Target, the lipoprotein LppP from Mycobacteriales: MAAALATLPPDKKTGRPWNPTPEFSDYDPCADLSAVVVTVVDATRSSPDEALMFHRGQFVGTATPEAYPFTQLEAPASTDDLVVLTYRSRQSCDACEDGVLTVVGFQWQGDHVQMLDPPPEPWDSPP

Starting nanobody (VHH): QLQLVETGGGLVKPGGSLRLSCVVSGFLVNIYPMAWVRQAPGKELEWVSTIIVFRGKTYYEDSVRGRFTISTDNAKNTLYLQMSSLKPEDTAVYYCARSNQIDIDGHPIGAPWGQGTQVTVSS

Predicted structure:
């Protein structure tokens, strides 16, 4: 995990490095696909999250090209070759559980990770 | 190819019960929000119920709360709506729906996929 974080630049929006302490993890070196969700150092509730994807313990990239806030790993929906992430957007406040919940599946397809659903709109609003 | 097939509708007297089924192929019911919506003749679509299996959450429109129960059988990849204490105002075509986006009240964002099943509540 530390080696994967070393390959990432600091988050573009905040300029902050990634915190190595996971927000969520189902990391499994025996699984075809598993994930670790991290946020930036000194994060707030609206800070960006990034999902690091692993194939059999090897880092294979981030789930999305851009980081999103309010990312959650849904372990009960995830399997040996499937990671399910949820994203919350358009909340009336950072602590609010309103807005829109977006479900995105990611599947290992033998040599790459396939995004199965459209992610939310790109995060380009100020925190 | 994604398919949702609703069955179990029919004619029932007020106070009766029916169980609707939605057999799903092309995706797993336990990884997406699944919903029932209905449309009475000449009316707009009305949301009925939503289940998010991986969150263990169910949502119901106020008029059906306590009478309808949404559930899944993940092994059969099937969504159910158990309807009890049926009233004439429950008469509608019932559709199952999948969405990868839902709002706070559990309403799916998107249109239903199936052809629907007719429920008629009449004395």
């Amino acid at each position: 995990m530390a080696a994967a974080l070393a390959t990432l630049p600091p988050d573009k929006k905040t300029g902050r490095p990634w915190n190595p302490t996971p927000e969520f993890s189902d990391y499994d070196p025996c699984a075809d696909l598993s994930a670790v969700v991290v946020t930036v150092v000194d994060a707030t509730r609206s800070s960006p999250d990034e999902a690091l994807m692993f194939h059999r313990g090897q880092f294979v990239g981030t789930a999305t090209p851009e980081a999103y806030p309010f990312t959650q790993l849904e372990a009960p929906a995830s399997t040996d070759d499937l990671v399910v992430l949820t994203y919350r957007s358009r909340q009336s406040c950072d602590a609010c559980e309103d807005g829109v919940l977006t479900v995105v599946g990611f599947q290992w397809q033998g040599d790459h990770v396939q995004m199965l659903d459209p992610p939310p709109e790109p995060w380009d609003s100020p925190p | 190819q994604l398919q949702l097939v609703e069955t179990g509708g029919g004619l029932v007297k007020p106070g009766g019960s029916l169980r609707l089924s939605c057999v799903v192929s092309g995706f797993l019911v336990n990884i997406y929000p699944m919903a029932w919506v209905r449309q009475a003749p000449g009316k707009e679509l009305e949301w009925v119920s939503t289940i998010i299996v991986f969150r263990g959450k169910t949502y119901y429109e106020d008029s059906v709360r306590g009478r309808f129960t949404i559930s899944t059988d993940n092994a059969k990849n099937t969504l159910y709506l158990q309807m009890s204490s049926l009233k004439p105002e429950d008469t509608a075509v019932y559709y199952c729906a999948r969405s990868n986006q839902i709002d706070i009240d559990g309403h799916p964002i998107g249109a239903p996929w199936g052809q629907g099943t007719q429920v008629t509540v009449s004395s």

The site centres on the target's strands, including the stretch from Val100 to Val103 and nearby Leu82, Val84 and Thr86. Target Pro76 and Ala77 lie in a helix, while loops supply the acidic Glu74, Asp98 and Asp117. The binder's CDR3 pairs backbone to backbone with target Gly99, Leu101 and Val103, and CDR1 and CDR2 cover the neighbouring surface. Numbering is sequential along each chain, with no antibody scheme applied.

Every structure and binding outcome here is a computational prediction, and none has been measured. Each trial makes one swap in the incumbent, the best binder so far.

## Trial 1: I31V

With I31V, the binder ends up with better predicted binding. In CDR1, Ile31 rests against target Ala77, Leu82 and Val84. The shorter valine keeps only Val84, while binder Tyr32 gains contact with target Val103. A smaller branched side chain may let the loop settle so that its aromatic neighbour fits better. This variant becomes the incumbent.

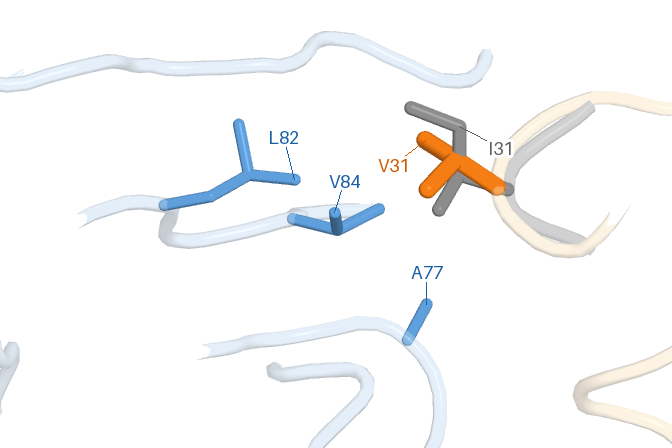
I31V beside target Ala77, Leu82 and Val84, with the old side chain gray, the new one orange and target residues blue. The close-ups each come from a single predicted structure, whose polar contacts are dashed; a bond that most other predictions lack is treated as absent in the text.

## Trial 2: Y32W

In the modelling, Y32W appears to compromise binding. Tyr32 of CDR1 touches target Val103 and Asp117 and hydrogen-bonds to the latter. Tryptophan keeps the Asp117 interactions but trades Val103 for target Leu116, and binder Val31 loses target Val84. The larger ring probably shifts CDR1 off the hydrophobic strand surface. Tyr32 stays.

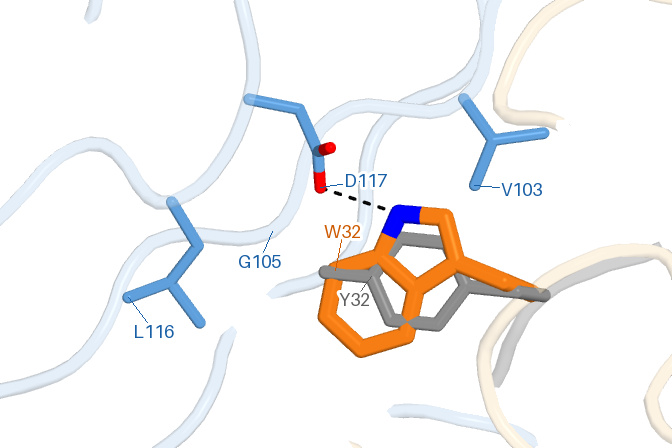
Y32W with target Val103, Leu116 and Asp117.

## Trial 3: N100R

Relative to the incumbent, predicted binding deteriorates with N100R. Asn100 in CDR3 pairs its main chain with target Val103, hydrogen-bonds to the backbone of target Val103 and Pro118, and lies against Asp117. Arginine preserves all of this and adds packing against Pro118, so the contacts do not explain the decline. Asn100 is retained.

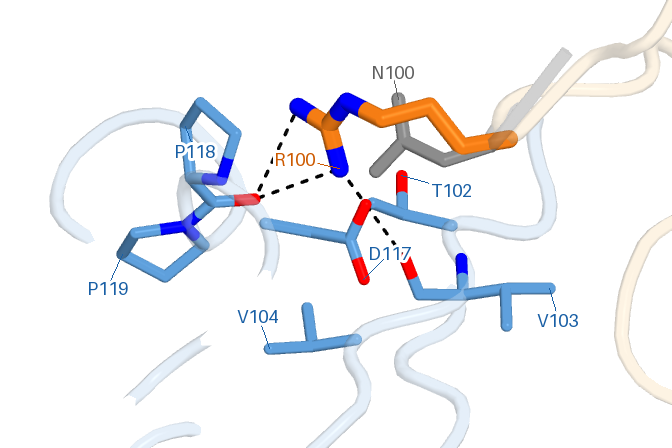
N100R among target Val103, Asp117, Pro118 and their neighbours.

## Trial 4: F54S

The F54S variant is expected to bind less strongly. The ring of Phe54, in CDR2, spans target Glu74, Ala77, Thr86 and Val103. Serine stays beside Glu74 and Ala77 and hydrogen-bonds to the glutamate, but no longer reaches Thr86 or Val103. Binder Arg55 gains packing against target Glu74, while binder Val31 loses target Val84. The new polar bond seems a poor exchange for the surface the ring covers, and Phe54 stays.

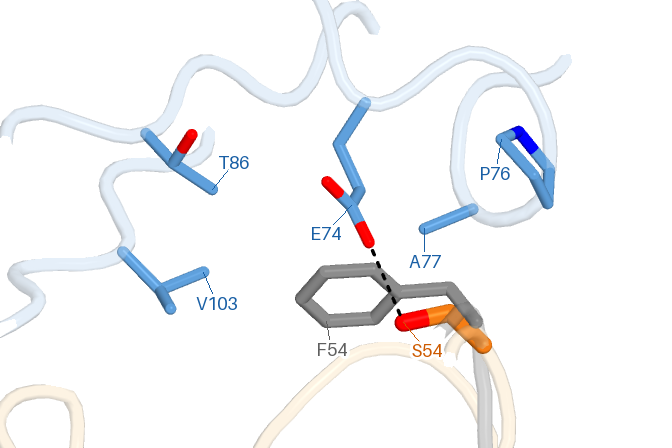
F54S facing target Glu74, Pro76, Ala77, Thr86 and Val103.

## Trial 5: R55H

R55H is predicted to leave binding about the same. Arg55 in CDR2 forms a salt bridge with target Glu74 and a hydrogen bond to target Thr86, but sits near the positive charge of target Arg88. Histidine hydrogen-bonds to Glu74 and leans on it and on target Leu101, while binder Tyr32 loses target Val103. Less repulsion and new packing may offset the losses. The incumbent stands.

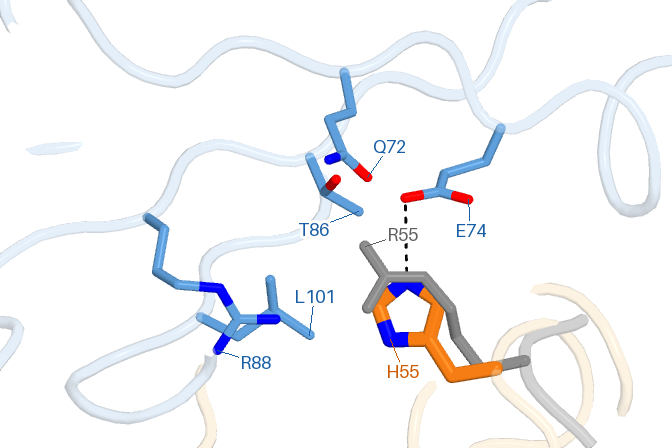
R55H near target Glu74, Thr86, Arg88 and Leu101.

## Trial 6: I104S

When I104S is introduced, the modelled complex is tighter. At this CDR3 position, both residues touch target Asp98 and share a backbone hydrogen bond with target Gly99, so the contacts offer no explanation. One possibility is that a small hydroxyl side chain suits this acidic loop better than a greasy one. Ser104 joins Val31 in the incumbent.

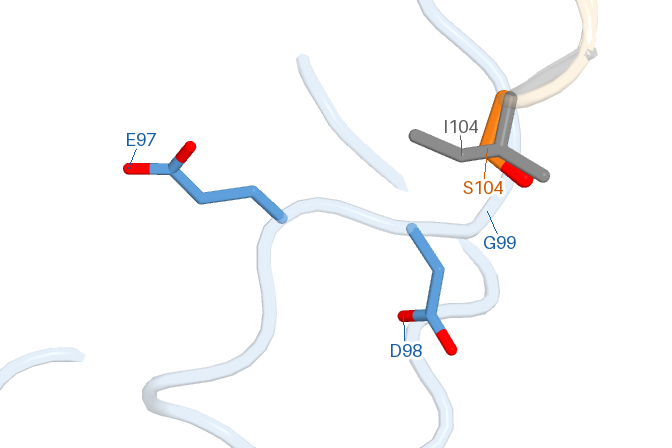
I104S alongside target Glu97, Asp98 and Gly99.

## Trial 7: Q101Y

With Q101Y, the binder ends up binding worse in the prediction. Binder Gln101, in CDR3, lies across target Val100 and Thr102 and hydrogen-bonds to the threonine. Tyrosine keeps only the packing against Thr102. Binder Asn100 also exchanges its bond to the backbone of target Pro118 for one to target Asp117. The lost threonine bond, the disturbed neighbour or both may be responsible. Gln101 remains.

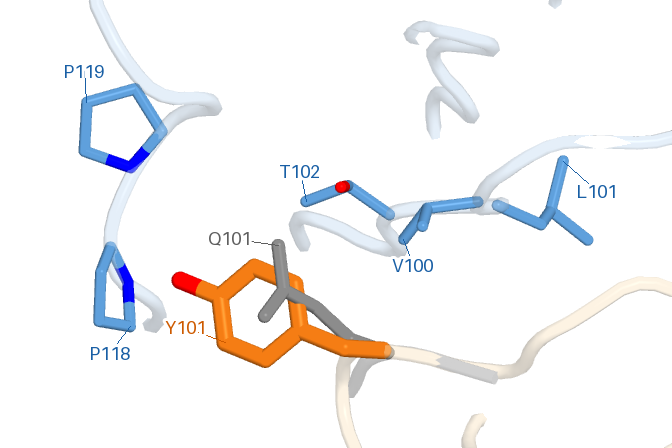
Q101Y with target Val100, Thr102 and Pro118.

## Trial 8: F54R

By computation, F54R appears to weaken binding. In this incumbent, Phe54 covers target Glu74, Pro76, Ala77, Thr86 and Val103. Arginine retains only Glu74 and reaches target Ala75, bonding to its backbone, while binder Arg55 picks up target Leu101. As with serine, a polar replacement gains a hydrogen bond but leaves Thr86 and Val103, which suggests that the ring's coverage matters more. The swap is dropped.

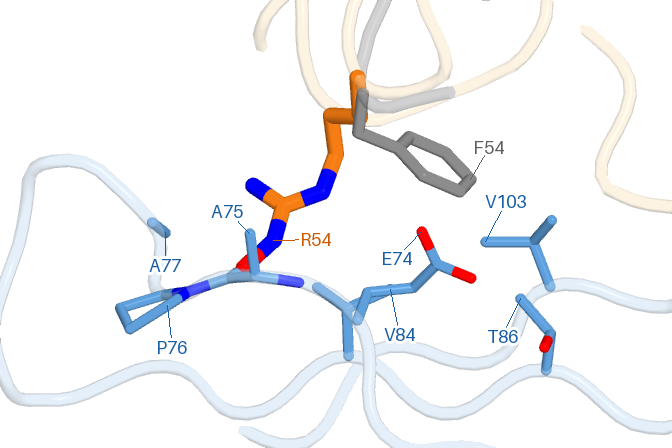
F54R beside target Glu74, Ala75, Pro76, Ala77, Thr86 and Val103.

## Trial 9: I52M

Against the incumbent, predicted binding is essentially unchanged by I52M. Ile52 in CDR2 only grazes target Leu101, whereas the longer methionine makes firmer contact with it. That extra hydrophobic surface may be too small to matter, or may be offset by the cost of ordering a flexible side chain. Ile52 is kept.

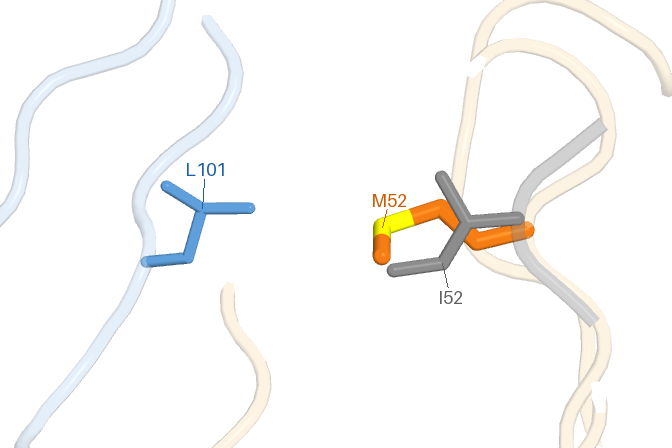
I52M next to target Leu101.

## Trial 10: D103N

The D103N variant is expected to bind about as strongly as the incumbent. Binder Asp103, in CDR3, makes only glancing contact with target Gly99 and Val100. Asparagine just brushes Gly99, and binder Arg55 gains contact with target Leu101. The negative charge here seems to matter little, despite the acidic target loop nearby. Asp103 stays.

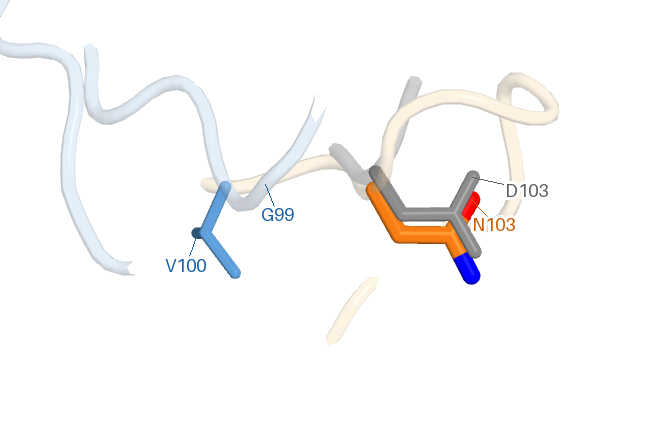
D103N near target Gly99 and Val100.

## Trial 11: R55Y

R55Y is predicted to make little difference to binding. Tyrosine gives up the salt bridge but hydrogen-bonds to target Glu74 and Thr86, rests against Glu74 and target Leu101, and brings no positive charge near target Arg88. Binder Phe54, however, loses target Val103. As with histidine, gains and losses plausibly cancel, and the incumbent keeps Arg55.

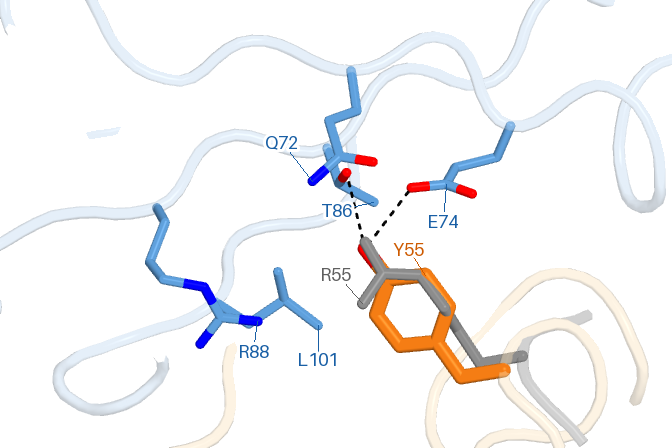
R55Y among target Glu74, Thr86, Arg88 and Leu101.

## Trial 12: I102W

When I102W is introduced, the modelled complex is about as tight as before. Binder Ile102, in CDR3, meets target Leu101 through a main-chain hydrogen bond. Tryptophan keeps that bond and adds packing against target Leu101 and Val103, and binder Asn100 also closes on Val103. There seems to be room for a large hydrophobic group, although the added contact brings no clear benefit. Ile102 remains.

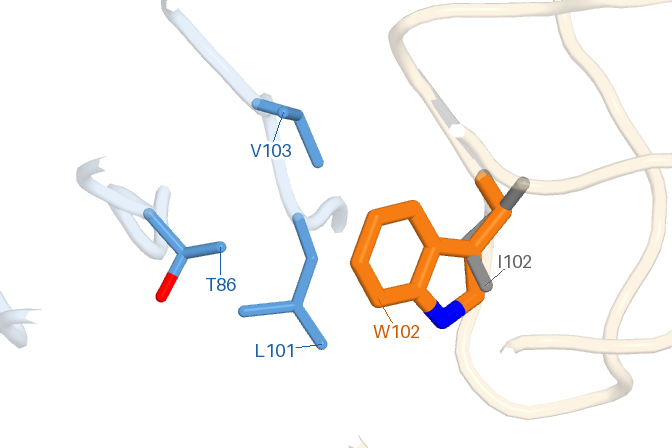
I102W with target Thr86, Leu101 and Val103.

## Trial 13: I102N

With I102N, the binder ends up with far worse predicted binding. The backbone bond to target Leu101 survives, and the only lost contact is the bond from binder Asn100 to the backbone of target Pro118. That alone hardly accounts for so large a drop. Since tryptophan is tolerated, a hydrophobic side chain here may support the shape of CDR3 or shield its strand pairing from water. The swap is rejected.

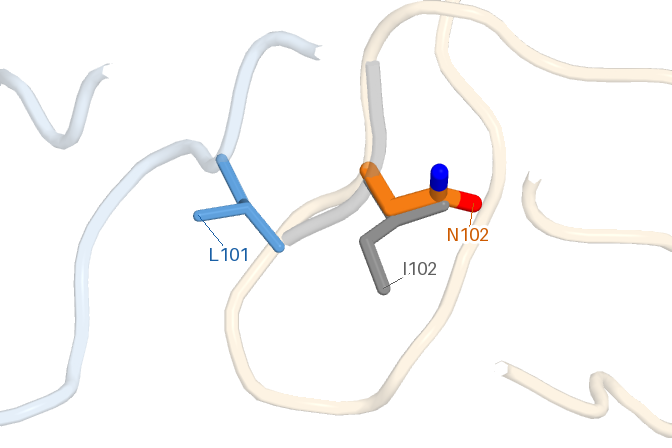
I102N opposite target Leu101.

## Trial 14: P33F

In the modelling, P33F appears to boost binding. Pro33 in CDR1 touches target Val103, whereas phenylalanine extends over both target Leu101 and Val103. Binder Asn100 also gains packing against Val103. Alternating residues of a strand point the same way, so Leu101 and Val103 offer a continuous nonpolar patch, which the ring probably buries more fully. Phe33 enters the incumbent alongside Val31 and Ser104.

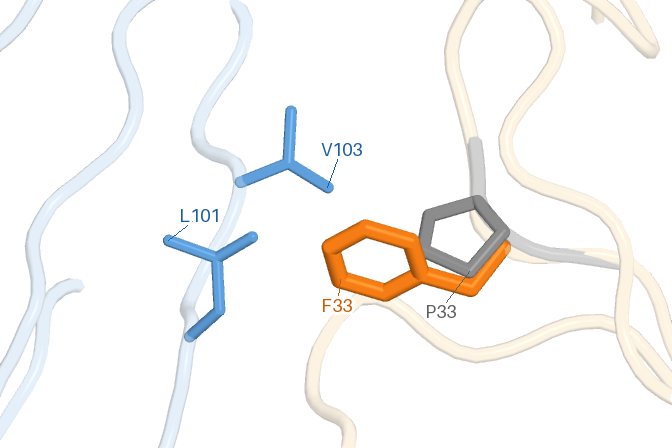
P33F beside target Leu101 and Val103.

## Trial 15: Q101N

Relative to the new incumbent, predicted binding holds roughly steady with Q101N. The shorter amide loses glutamine's contact with target Val100 but still touches and hydrogen-bonds to target Thr102. Tyrosine loses that bond as well and fares worse, so the threonine bond looks more important than the Val100 contact. Gln101 stays.

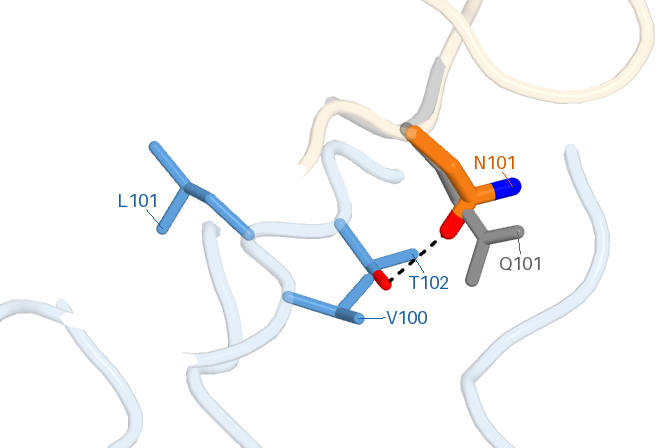
Q101N along target Val100, Leu101 and Thr102.

## Trial 16: K57I

The K57I variant is computed to bind about as strongly as the incumbent. Neither lysine nor isoleucine at this CDR2 position makes a lasting contact with the target. That is probably why exchanging a positive charge for a hydrophobic group has so little effect. Lys57 is retained.

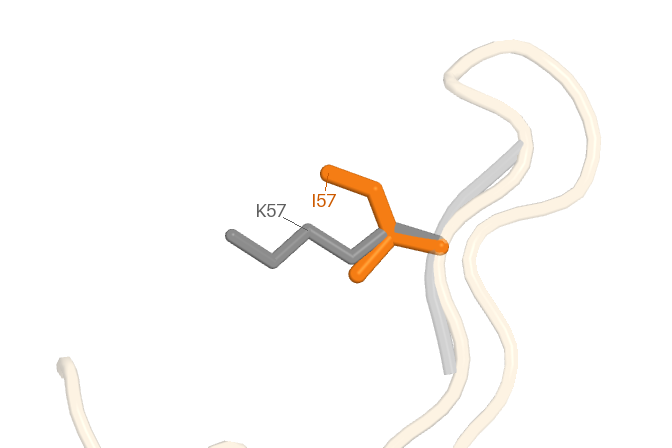
K57I, with no target residue close enough to be drawn.

## Trial 17: R55W

R55W is predicted to leave binding much as it is. Tryptophan stays against target Glu74, with a hydrogen bond in place of the salt bridge, and loses both the bond to target Thr86 and the like-charge pairing with target Arg88. It reaches target Leu101, as binder Ile102 now does too. Histidine, tyrosine and tryptophan all bond to Glu74, suggesting that this can serve without a salt bridge. Arg55 remains.

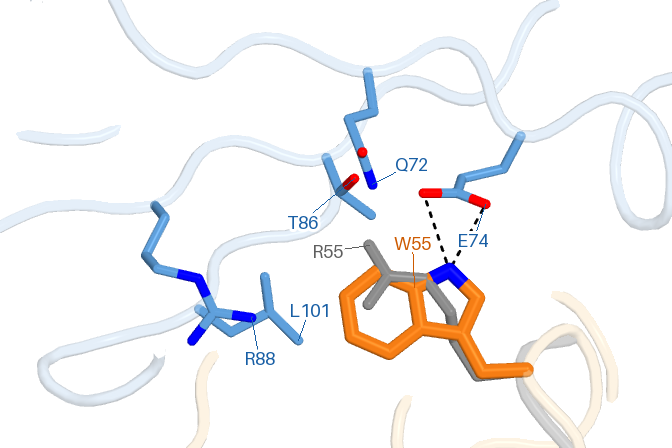
R55W facing target Glu74, Thr86, Arg88 and Leu101.

## Trial 18: I102V

When I102V is introduced, the computed strength of the complex is hardly different. Valine keeps isoleucine's backbone hydrogen bond to target Leu101, and no other contact changes. Taken with tryptophan and asparagine, both tried before Phe33 was present, this suggests that hydrophobic character matters more than size at binder position 102. The incumbent is unchanged.

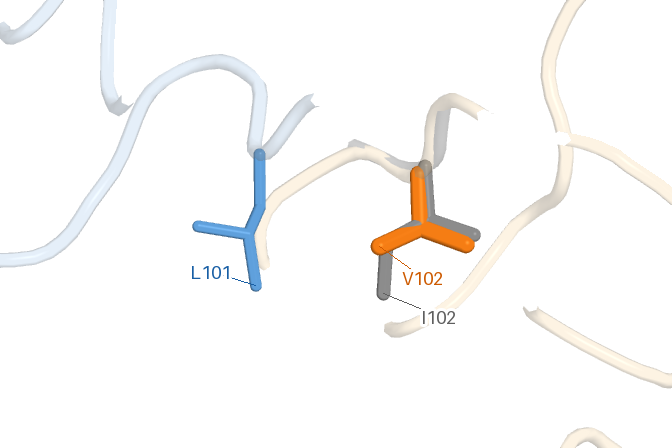
I102V next to target Leu101.

## The final design

The best design of the series carries I31V, P33F and I104S, and is predicted to bind far better than the starting nanobody, with a confidently modelled interface.

Final sequence: QLQLVETGGGLVKPGGSLRLSCVVSGFLVNVYFMAWVRQAPGKELEWVSTIIVFRGKTYYEDSVRGRFTISTDNAKNTLYLQMSSLKPEDTAVYYCARSNQIDSDGHPIGAPWGQGTQVTVSS

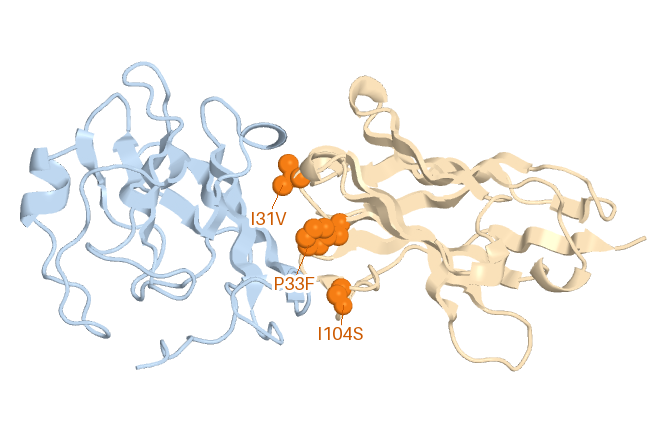
The whole final complex, with the target pale blue, the binder pale orange and the side chains that differ from the start as orange spheres.

## What LppP wants from a binder

The predictions favor a CDR3 that runs along the target strand, with binder positions 100, 102 and 104 pairing with the backbone of target Val103, Leu101 and Gly99, respectively. Side chains still matter along this stretch of the binder. Asparagine is preferred to arginine at 100, an amide that bonds to target Thr102 suits 101, hydrophobic residues of varied size suit 102, and serine does better than isoleucine at 104. Binder Arg98 forms a salt bridge with target Asp117 and binder Ile109 touches target Val100, though neither is tested by a swap.

In CDR1 and CDR2, the models favor aromatic cover around target Val103, supplied by binder Tyr32, Phe33 and Phe54, with a compact valine at 31. Binder position 55 accepts arginine or an aromatic residue able to hydrogen-bond to target Glu74. The single swaps tried at binder positions 52, 57 and 103 make little difference.

Above all, the predictions argue against polar asparagine at binder position 102. They also disfavor serine or arginine in place of Phe54, and the bulkier tryptophan at 32, arginine at 100 and tyrosine at 101.